# Swaps in a nanobody against UPF0102 protein A2X94_13325

The target is UPF0102 protein A2X94_13325 from unclassified Bdellovibrionales, possibly a single domain of it: MGKYSRDLGIRAEEDALVWLLNCYRMRLLLRNFRCKVGEIDLILEEELPDGERELVFVEIRSRAEGSWVSALESVSFSKRRKLKRAIGMFLLRYDGRAKSARVDVLAQNGGAWEHIRNIRMDL

The starting nanobody: QVQLVESGGGLVQAGGSLRLSCAASGSNFIDYWQGWYRQAPGKQRELVAAIFRGNFKFYADSVKGRFTLSRDNAKNTVYLQMNSLKPEDTAVYYCNVEYAEDYWGQGTQVTVSS

In silico complex, binder last:
Amino acid sequence: MGKYSRDLGIRAEEDALVWLLNCYRMRLLLRNFRCKVGEIDLILEEELPDGERELVFVEIRSRAEGSWVSALESVSFSKRRKLKRAIGMFLLRYDGRAKSARVDVLAQNGGAWEHIRNIRMDL
Amino acid sequence: QVQLVESGGGLVQAGGSLRLSCAASGSNFIDYWQGWYRQAPGKQRELVAAIFRGNFKFYADSVKGRFTLSRDNAKNTVYLQMNSLKPEDTAVYYCNVEYAEDYWGQGTQVTVSS
């Protein structure tokens, strides 16, 4: 990855975070979590309408990453497995109050965000 | 090695309930992903529910509110309580444990008649 490509990725992640915080009752816990087995772009905690809390693991995508595909199709089988493993590593250290979690994809398409909530995590 | 034994499948009327069990042997899986996948004829295998460390739960949208995943750590067993069953829940259900490698059970058939 070149420096130019990395800088564009950082800006996309910042824009995605701002979008999420404006749209939902979420609090950022961590960004750019990396471990031996994978990485997670954003980790947030959402306050649900019933007062319960849920962890939200977000994968951020842009059209610059390849040909046009749906947000769901843009997260490959191999990437989903690595994401699941990285989530497990994060959860070993998590001491907050959430008892459930989901994985979302946020994809930028033509200046708009497509938000896919609770994607399938294939093993 | 690790063995997973599934039980609790069967035939049930729509609106009914079943409880699946997955007993694991060979190691303690407290810090592992455990869960259930299902595969209907002609469909891809899909995650139904997963649990990590006995308390973090992930559910497919299609089963949220109807299915409940739980773990008995003393018995090293994961349970899937399936309520309000629908014909589209008909599938072979597979127990899965991920620890360094993936381990799968043999599958148990769930058939929901209308």
């Amino acid at each position: 990855m070149g420096k130019y490509s990395r800088d564009l990725g950082i800006r996309a992640e910042e824009d995605a975070l701002v979008w999420l915080l404006n749209c939902y009752r979420m609090r950022l816990l961590l960004r750019n979590f990396r471990c031996k087995v994978g990485e997670i772009d954003l980790i947030l905690e959402e306050e649900l309408p019933d007062g319960e809390r849920e962890l939200v693991f977000v994968e951020i995508r842009s059209r610059a990453e390849g040909s046009w595909v749906s947000a769901l199709e843009s997260v490959s089988f191999s990437k989903r497995r690595k994401l699941k493993r990285a989530i497990g590593m994060f959860l070993l250290r998590y001491d907050g109050r959430a008892k459930s979690a989901r994985v979302d994809v946020l994809a930028q398409n033509g200046g708009a965000w497509e938000h896919i909530r609770n994607i399938r995590m294939d093993l | 090695q690790v063995q997973l034994v599934e039980s609790g499948g069967g035939l049930v009327q729509a609106g009914g309930s079943l409880r699946l069990s997955c007993a694991a042997s060979g190691s303690n899986f407290i810090d592992y992903w455990q869960g259930w996948y299902r595969q209907a004829p002609g469909k891809q295998r899909e995650l139904v529910a997963a649990i990590f460390r006995g308390n973090f739960k992930f559910y497919a949208d299609s089963v949220k509110g109807r299915f409940t995943l739980s773990r008995d750590n003393a018995k090293n067993t994961v349970y899937l309580q399936m309520n309000s069953l629908k014909p589209e829940d008909t599938a072979v259900y597979y127990c899965n444990v991920e620890y360094a490698e993936d381990y799968w059970g043999q599958g148990t058939q769930v058939t929901v008649s209308s």

The site centres on a target helix with a charged stretch (Arg81, Lys84, Arg85) and a nonpolar face (Ile87, Gly88, Leu91, Leu92), beside a loop and strand running from Tyr94 to Arg102. The binder's CDR1 and CDR2 cover the nonpolar face, CDR2 also pairs with the loop and strand backbone, and acidic CDR3 residues meet the charges.

All structures and binding effects here are computed, not measured. Both chains are numbered sequentially, without an antibody scheme. Swaps are always in the binder, and each mutant is compared with the template, the best design so far.

## Asn55Asp and Phe58Asp

This mutant ranks far lower and has no reliable pose. Asn55 only grazes target Lys99, whereas Phe58 rests on target Ala101, Arg102 and Met121. Replacing that ring with a short acid is the likelier cost, though the swaps are not separated.

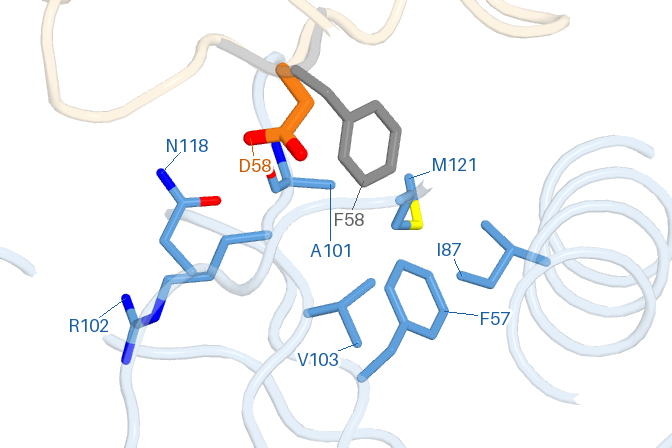
Phe58Asp overlaid on the template's pose near target Ala101, Arg102 and Met121, with the old side chain gray, the new one orange and target residues blue. Here and below, any dashes link polar atoms that lie close in one sampled model; the discussion ignores those that don't recur across predictions.

## Trp33Phe

Predicted affinity decreases sharply, and the pose becomes uncertain. In CDR1, Trp33 lies against target Lys84, Ile87, Gly88 and Leu91 and hydrogen-bonds to the Lys84 backbone. Phenylalanine is smaller and lacks the indole NH, which may matter in this template.

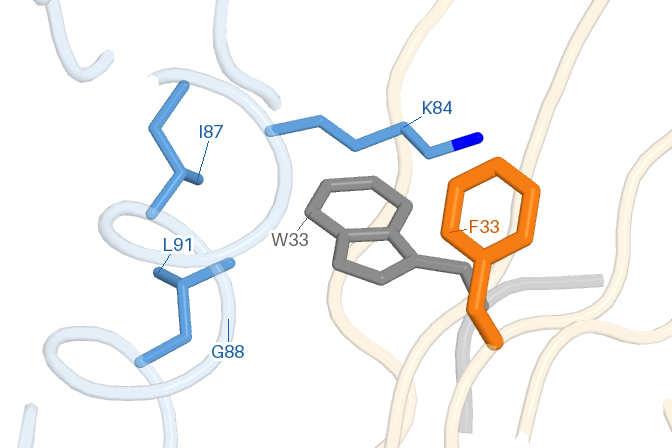
Trp33Phe beside target Lys84, Ile87, Gly88 and Leu91.

## Phe56Ile

The swap is expected to enhance affinity greatly. Phe56 touches target Leu55, Leu91 and Tyr94; isoleucine gives up Leu55 but adds Lys99 and Ser100. A compact, branched hydrophobe probably fits better between helix and loop. Binder Phe58 leaves target Met121, while framework Tyr37, Arg45 and Leu47 pick up the target's tail at Arg120 and Asp122. This becomes the template.

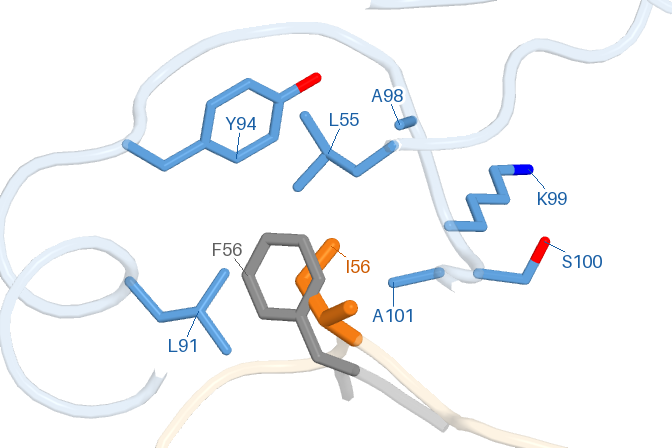
Phe56Ile among target Leu55, Leu91, Tyr94, Lys99 and Ser100.

## Arg53Thr and Asp102Glu

The pair is predicted to bind worse. Thr53 still touches target Leu92, and Glu102, like the aspartate, only brushes target Arg81. Binder Trp33 loses target Ile87 to binder Phe52, and other packing lapses, but the contacts offer no clear cause.

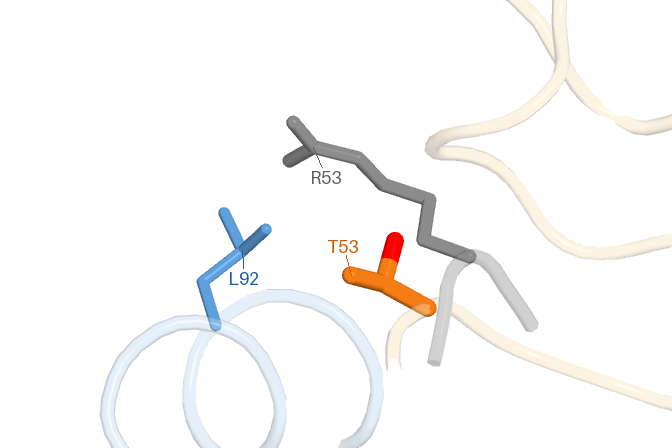
Arg53Thr beside target Leu92.

## Ile56Val and Phe58Pro

These swaps are predicted to destabilize the complex severely, leaving no dependable pose. Valine shortens the side chain against target Leu91 and Tyr94. Proline removes the ring from target Phe57, Ala101 and Arg102, and may distort the neighbouring backbone pairing of binder Lys57.

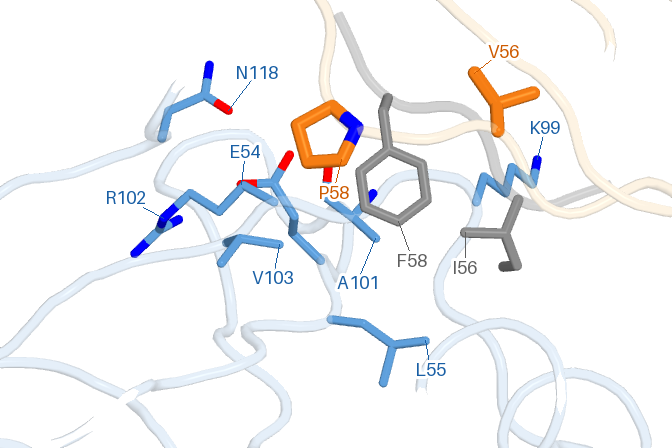
Ile56Val and Phe58Pro overlaid on the template's pose near target Leu55, Lys99, Ala101 and Arg102.

## Glu98Arg and Asp102Asn

The mutant ranks much lower and cannot be placed with confidence. Glu98 forms salt bridges with target Arg81 and Lys84, so arginine would plausibly be repelled. Asn102 removes another negative charge near Arg81.

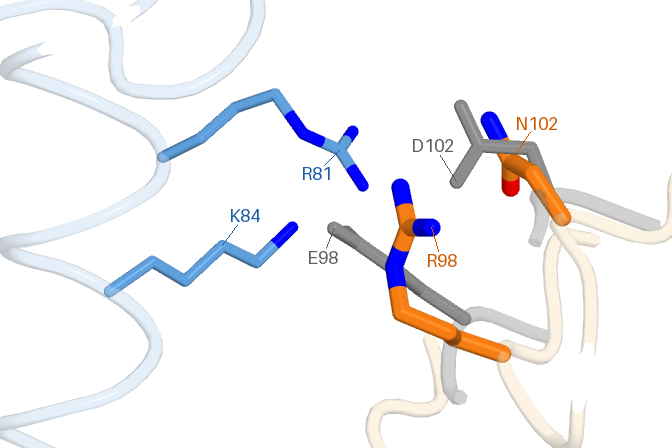
Glu98Arg and Asp102Asn overlaid on the template's pose near target Arg81 and Lys84.

## Phe52Gln and Tyr59Leu

A large drop in affinity is predicted, with no settled pose. Phe52 covers target Gly88, Leu91 and Leu92, a surface poorly suited to polar glutamine. Tyr59 bonds to target Asn118 through its backbone, which leucine could also do, so suspicion falls more on Gln52.

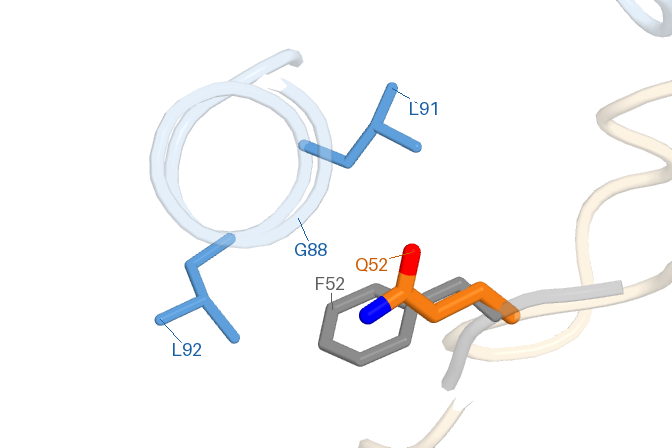
Phe52Gln overlaid on the template's pose near target Gly88, Leu91 and Leu92.

## Glu98Leu

Alone, this swap is expected to reduce affinity substantially. Leucine still touches target Lys84 but cannot keep the salt bridges to it and Arg81. A new hydrogen bond from binder Tyr37 to Lys84 apparently does not compensate.

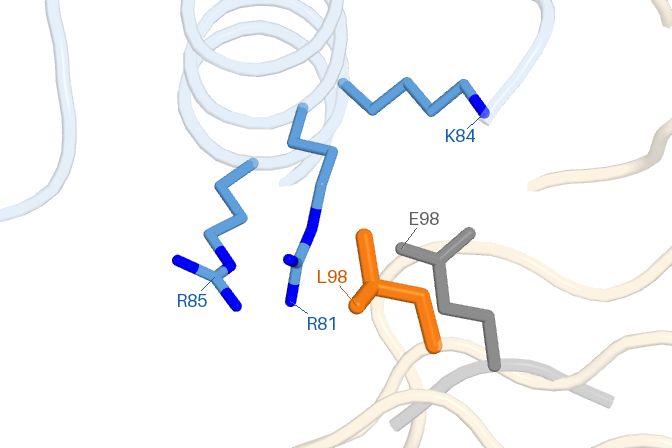
Glu98Leu beside target Arg81, Lys84 and Arg85.

## Ile56Leu and Tyr59Phe

Predicted affinity decreases. Leu56 adds target Leu55, Ala98 and Ala101 but loses Tyr94, and Phe59 keeps the backbone bond to target Asn118. Branching at 56 or the lost hydroxyl at 59 could be responsible; broader contact does not guarantee a better rank.

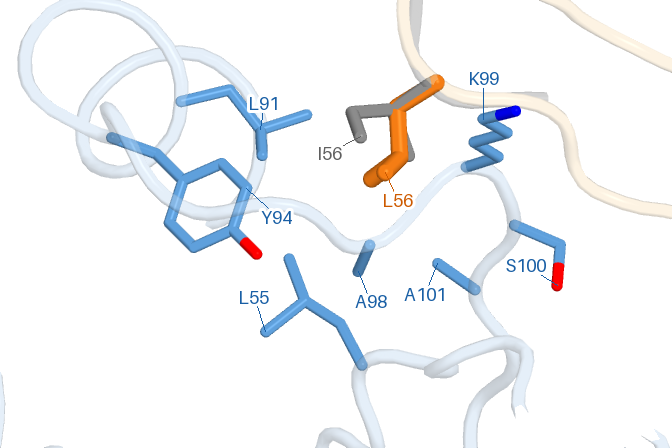
Ile56Leu among target Leu55, Leu91, Tyr94 and Ala101.

## Ile56Ser and Tyr59Arg

This pair is predicted to bind far worse, and no credible pose emerges. Small, polar serine probably leaves the space by target Leu91 and Tyr94 unfilled. Arg59 also adds charge where the binder backbone meets target Asn118.

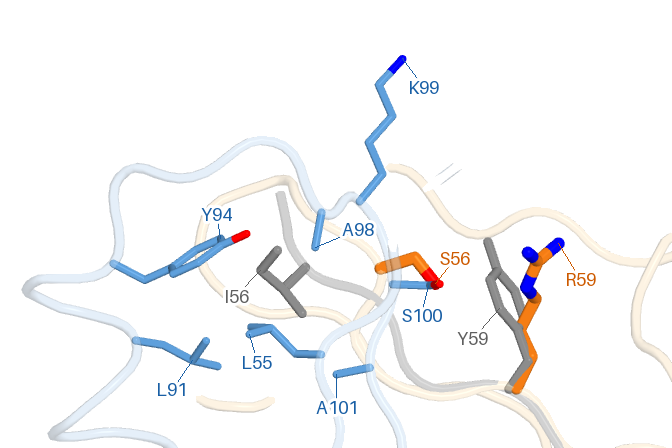
Ile56Ser and Tyr59Arg overlaid on the template's pose, with target Leu91, Tyr94 and Lys99.

## Trp33Phe and Arg53Pro

Together these are predicted to stabilize the complex. Pro53 extends arginine's contact with target Leu92 to Gly88 and Leu91, and may stiffen CDR2. Phe33 keeps target Lys84 and loses Ile87. Trp33 already lacks its original hydrogen bond in this template, perhaps explaining why its replacement is now tolerated. Both swaps enter the template.

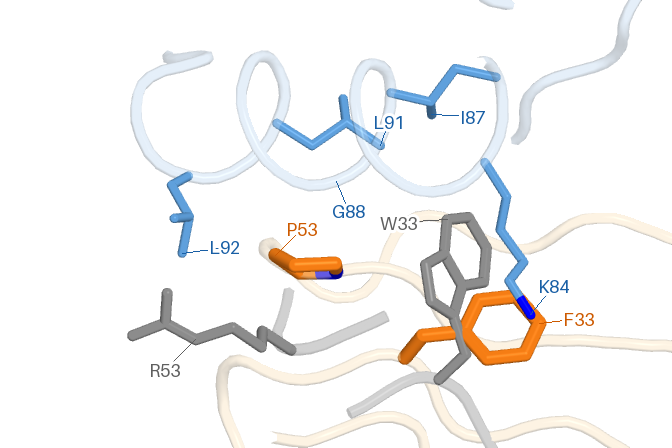
Trp33Phe and Arg53Pro along target Lys84, Gly88, Leu91 and Leu92.

## Glu98Leu with Phe33 and Pro53 in place

The mutant ranks lower. Salt bridges to target Lys84 and Arg85 give way to simple packing. Binder Asn96 and Asp102 now engage Lys84, which may soften the loss, but an acid still seems preferred at 98.

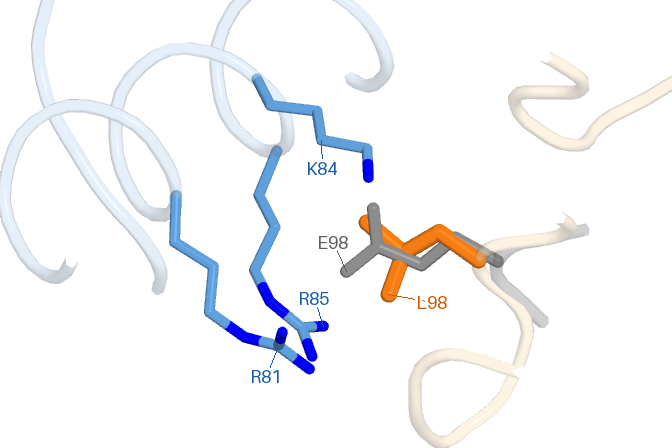
Glu98Leu beside target Arg81, Lys84 and Arg85.

## Gly54Lys and Phe58Met

Predicted affinity increases. Gly54 scarcely reaches target Leu91, whereas lysine hydrogen-bonds to the backbone of target Leu92 and Tyr94, plausibly capping the helix end. Flexible Met58 keeps target Arg102 and trades Met121 for Ala101, and binder Arg45 gains backbone pairing with target Leu123. Neither swap can be credited alone, and both are carried forward.

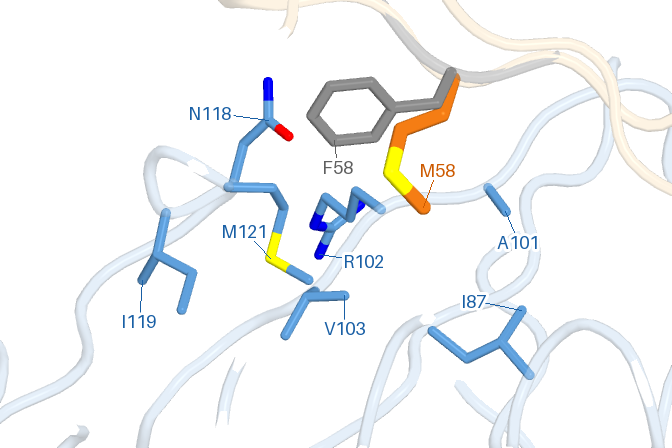
Phe58Met near target Ala101, Arg102 and Met121.

## Phe33Ser and Pro53Leu

Predicted affinity is essentially unchanged, so the template stays. Ser33 replaces packing on target Lys84 with a hydrogen bond, and Leu53 covers target Leu91 and Leu92 as proline does. Binder Tyr32 also settles onto the helix. Here, neither a ring at 33 nor proline at 53 appears essential.

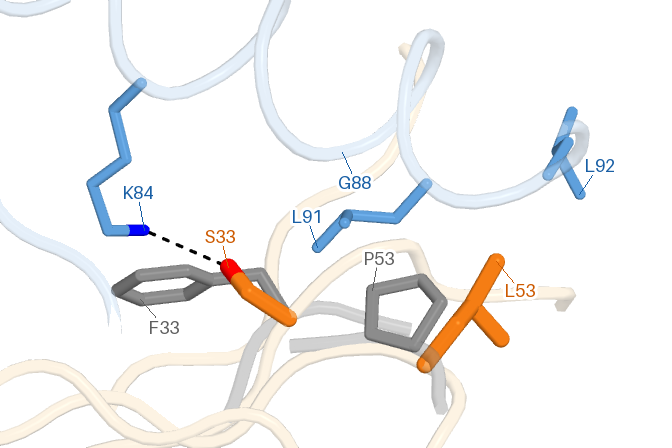
Phe33Ser and Pro53Leu along target Lys84, Gly88, Leu91 and Leu92.

## Lys57Ser and Met58Thr

This mutant is predicted to bind worse. Ser57 preserves the backbone pairing with target Lys99 and Ala101, while Thr58 trades target Arg102 for Met121. Binder Tyr37, Arg45 and Glu98 lose polar links to target Lys84, Leu123 and Arg85, respectively. Threonine may be too short, though Ser57 could contribute.

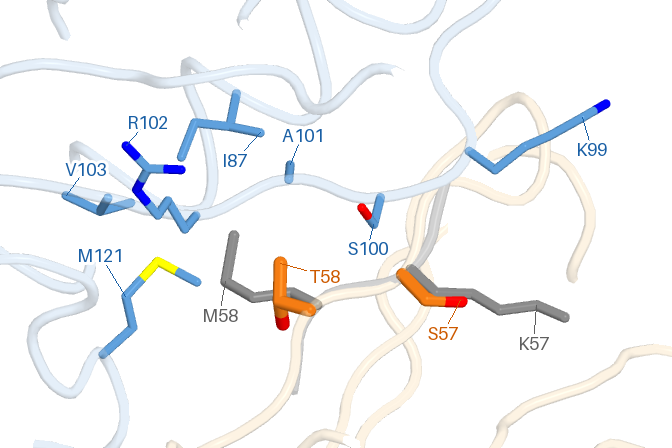
Lys57Ser and Met58Thr near target Lys99, Ala101, Arg102 and Met121.

## Asp31Ile

The swap ranks about level with the template and is not kept. Asp31 touches target Leu92, but isoleucine finds no lasting partner. Binder Tyr32 moves onto target Gly88, Met89 and Leu92, possibly making up the difference.

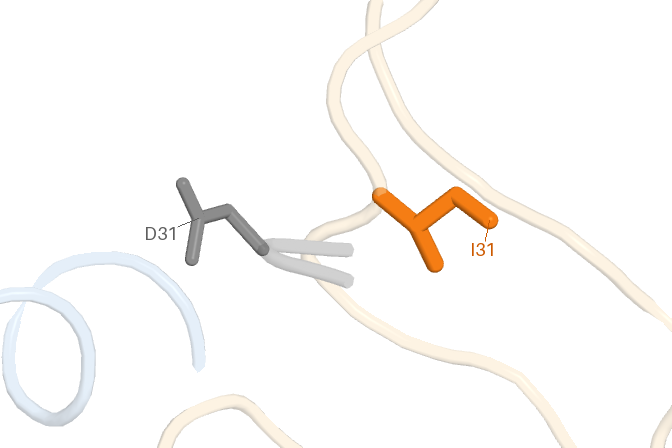
Asp31Ile with the old binder overlaid on the new pose, and no target residue close enough to draw.

## Asp31Gly and Ile56Arg

The pair is expected to reduce affinity drastically, and its placement is unreliable. Gly31 gives up a seemingly dispensable contact with target Leu92. More probably, long, charged arginine cannot occupy the space Ile56 fills among target Leu55, Leu91 and Tyr94.

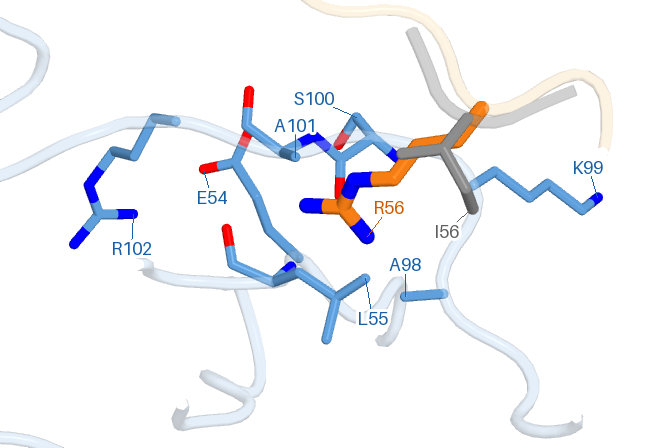
Ile56Arg overlaid on the template's pose near target Leu55, Lys99 and Ala101.

## Asp31Asn and Asn55Asp

Predicted binding holds about steady, and the template is retained. Asn31 keeps target Leu92, and Asp55 remains at the fringe of target Lys99, although binder Arg45 loses its pairing with target Leu123. This tolerance points to Phe58Asp as the earlier problem, albeit in a different template.

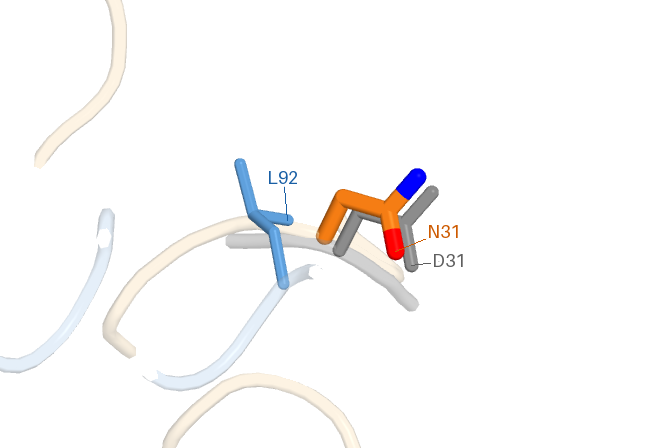
Asp31Asn beside target Leu92.

## The final design

The best design carries Trp33Phe, Arg53Pro, Gly54Lys, Phe56Ile and Phe58Met. It ranks far higher than the start and has a confidently predicted interface.

Final sequence: QVQLVESGGGLVQAGGSLRLSCAASGSNFIDYFQGWYRQAPGKQRELVAAIFPKNIKMYADSVKGRFTLSRDNAKNTVYLQMNSLKPEDTAVYYCNVEYAEDYWGQGTQVTVSS

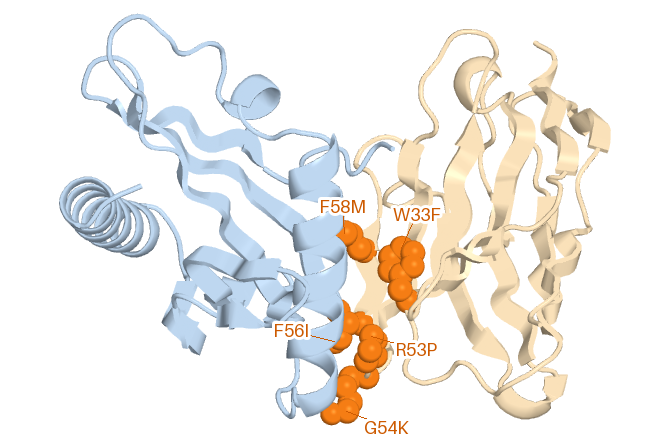
The final complex, with the target pale blue, the binder pale orange and side chains that differ from the start as orange spheres.

## What this target wants

The predictions favor a largely nonpolar CDR2 against the target's helix and loop. Isoleucine at binder 56, beside target Leu91 and Tyr94, is the only isolated gain. Phe52 covers the helix face, with proline or leucine at 53. Position 58 suits a sizeable hydrophobe, methionine or phenylalanine, over target Ala101 and Arg102.

Around this core, the favored design has Glu98 facing target Lys84 and Arg85, and Lys54 reaching the helix end. The backbone of binder 57 pairs with target Lys99 and Ala101, and that of 59 bonds to Asn118, while framework residues hold the target's tail. Positions 31 and 55 look permissive, and the needs of 33 depend on its surroundings.

The predictions argue most directly against removing the acid at 98. From paired swaps, and so less certainly, they also disfavor polar residues at 52 and 56, and aspartate, threonine or proline at 58.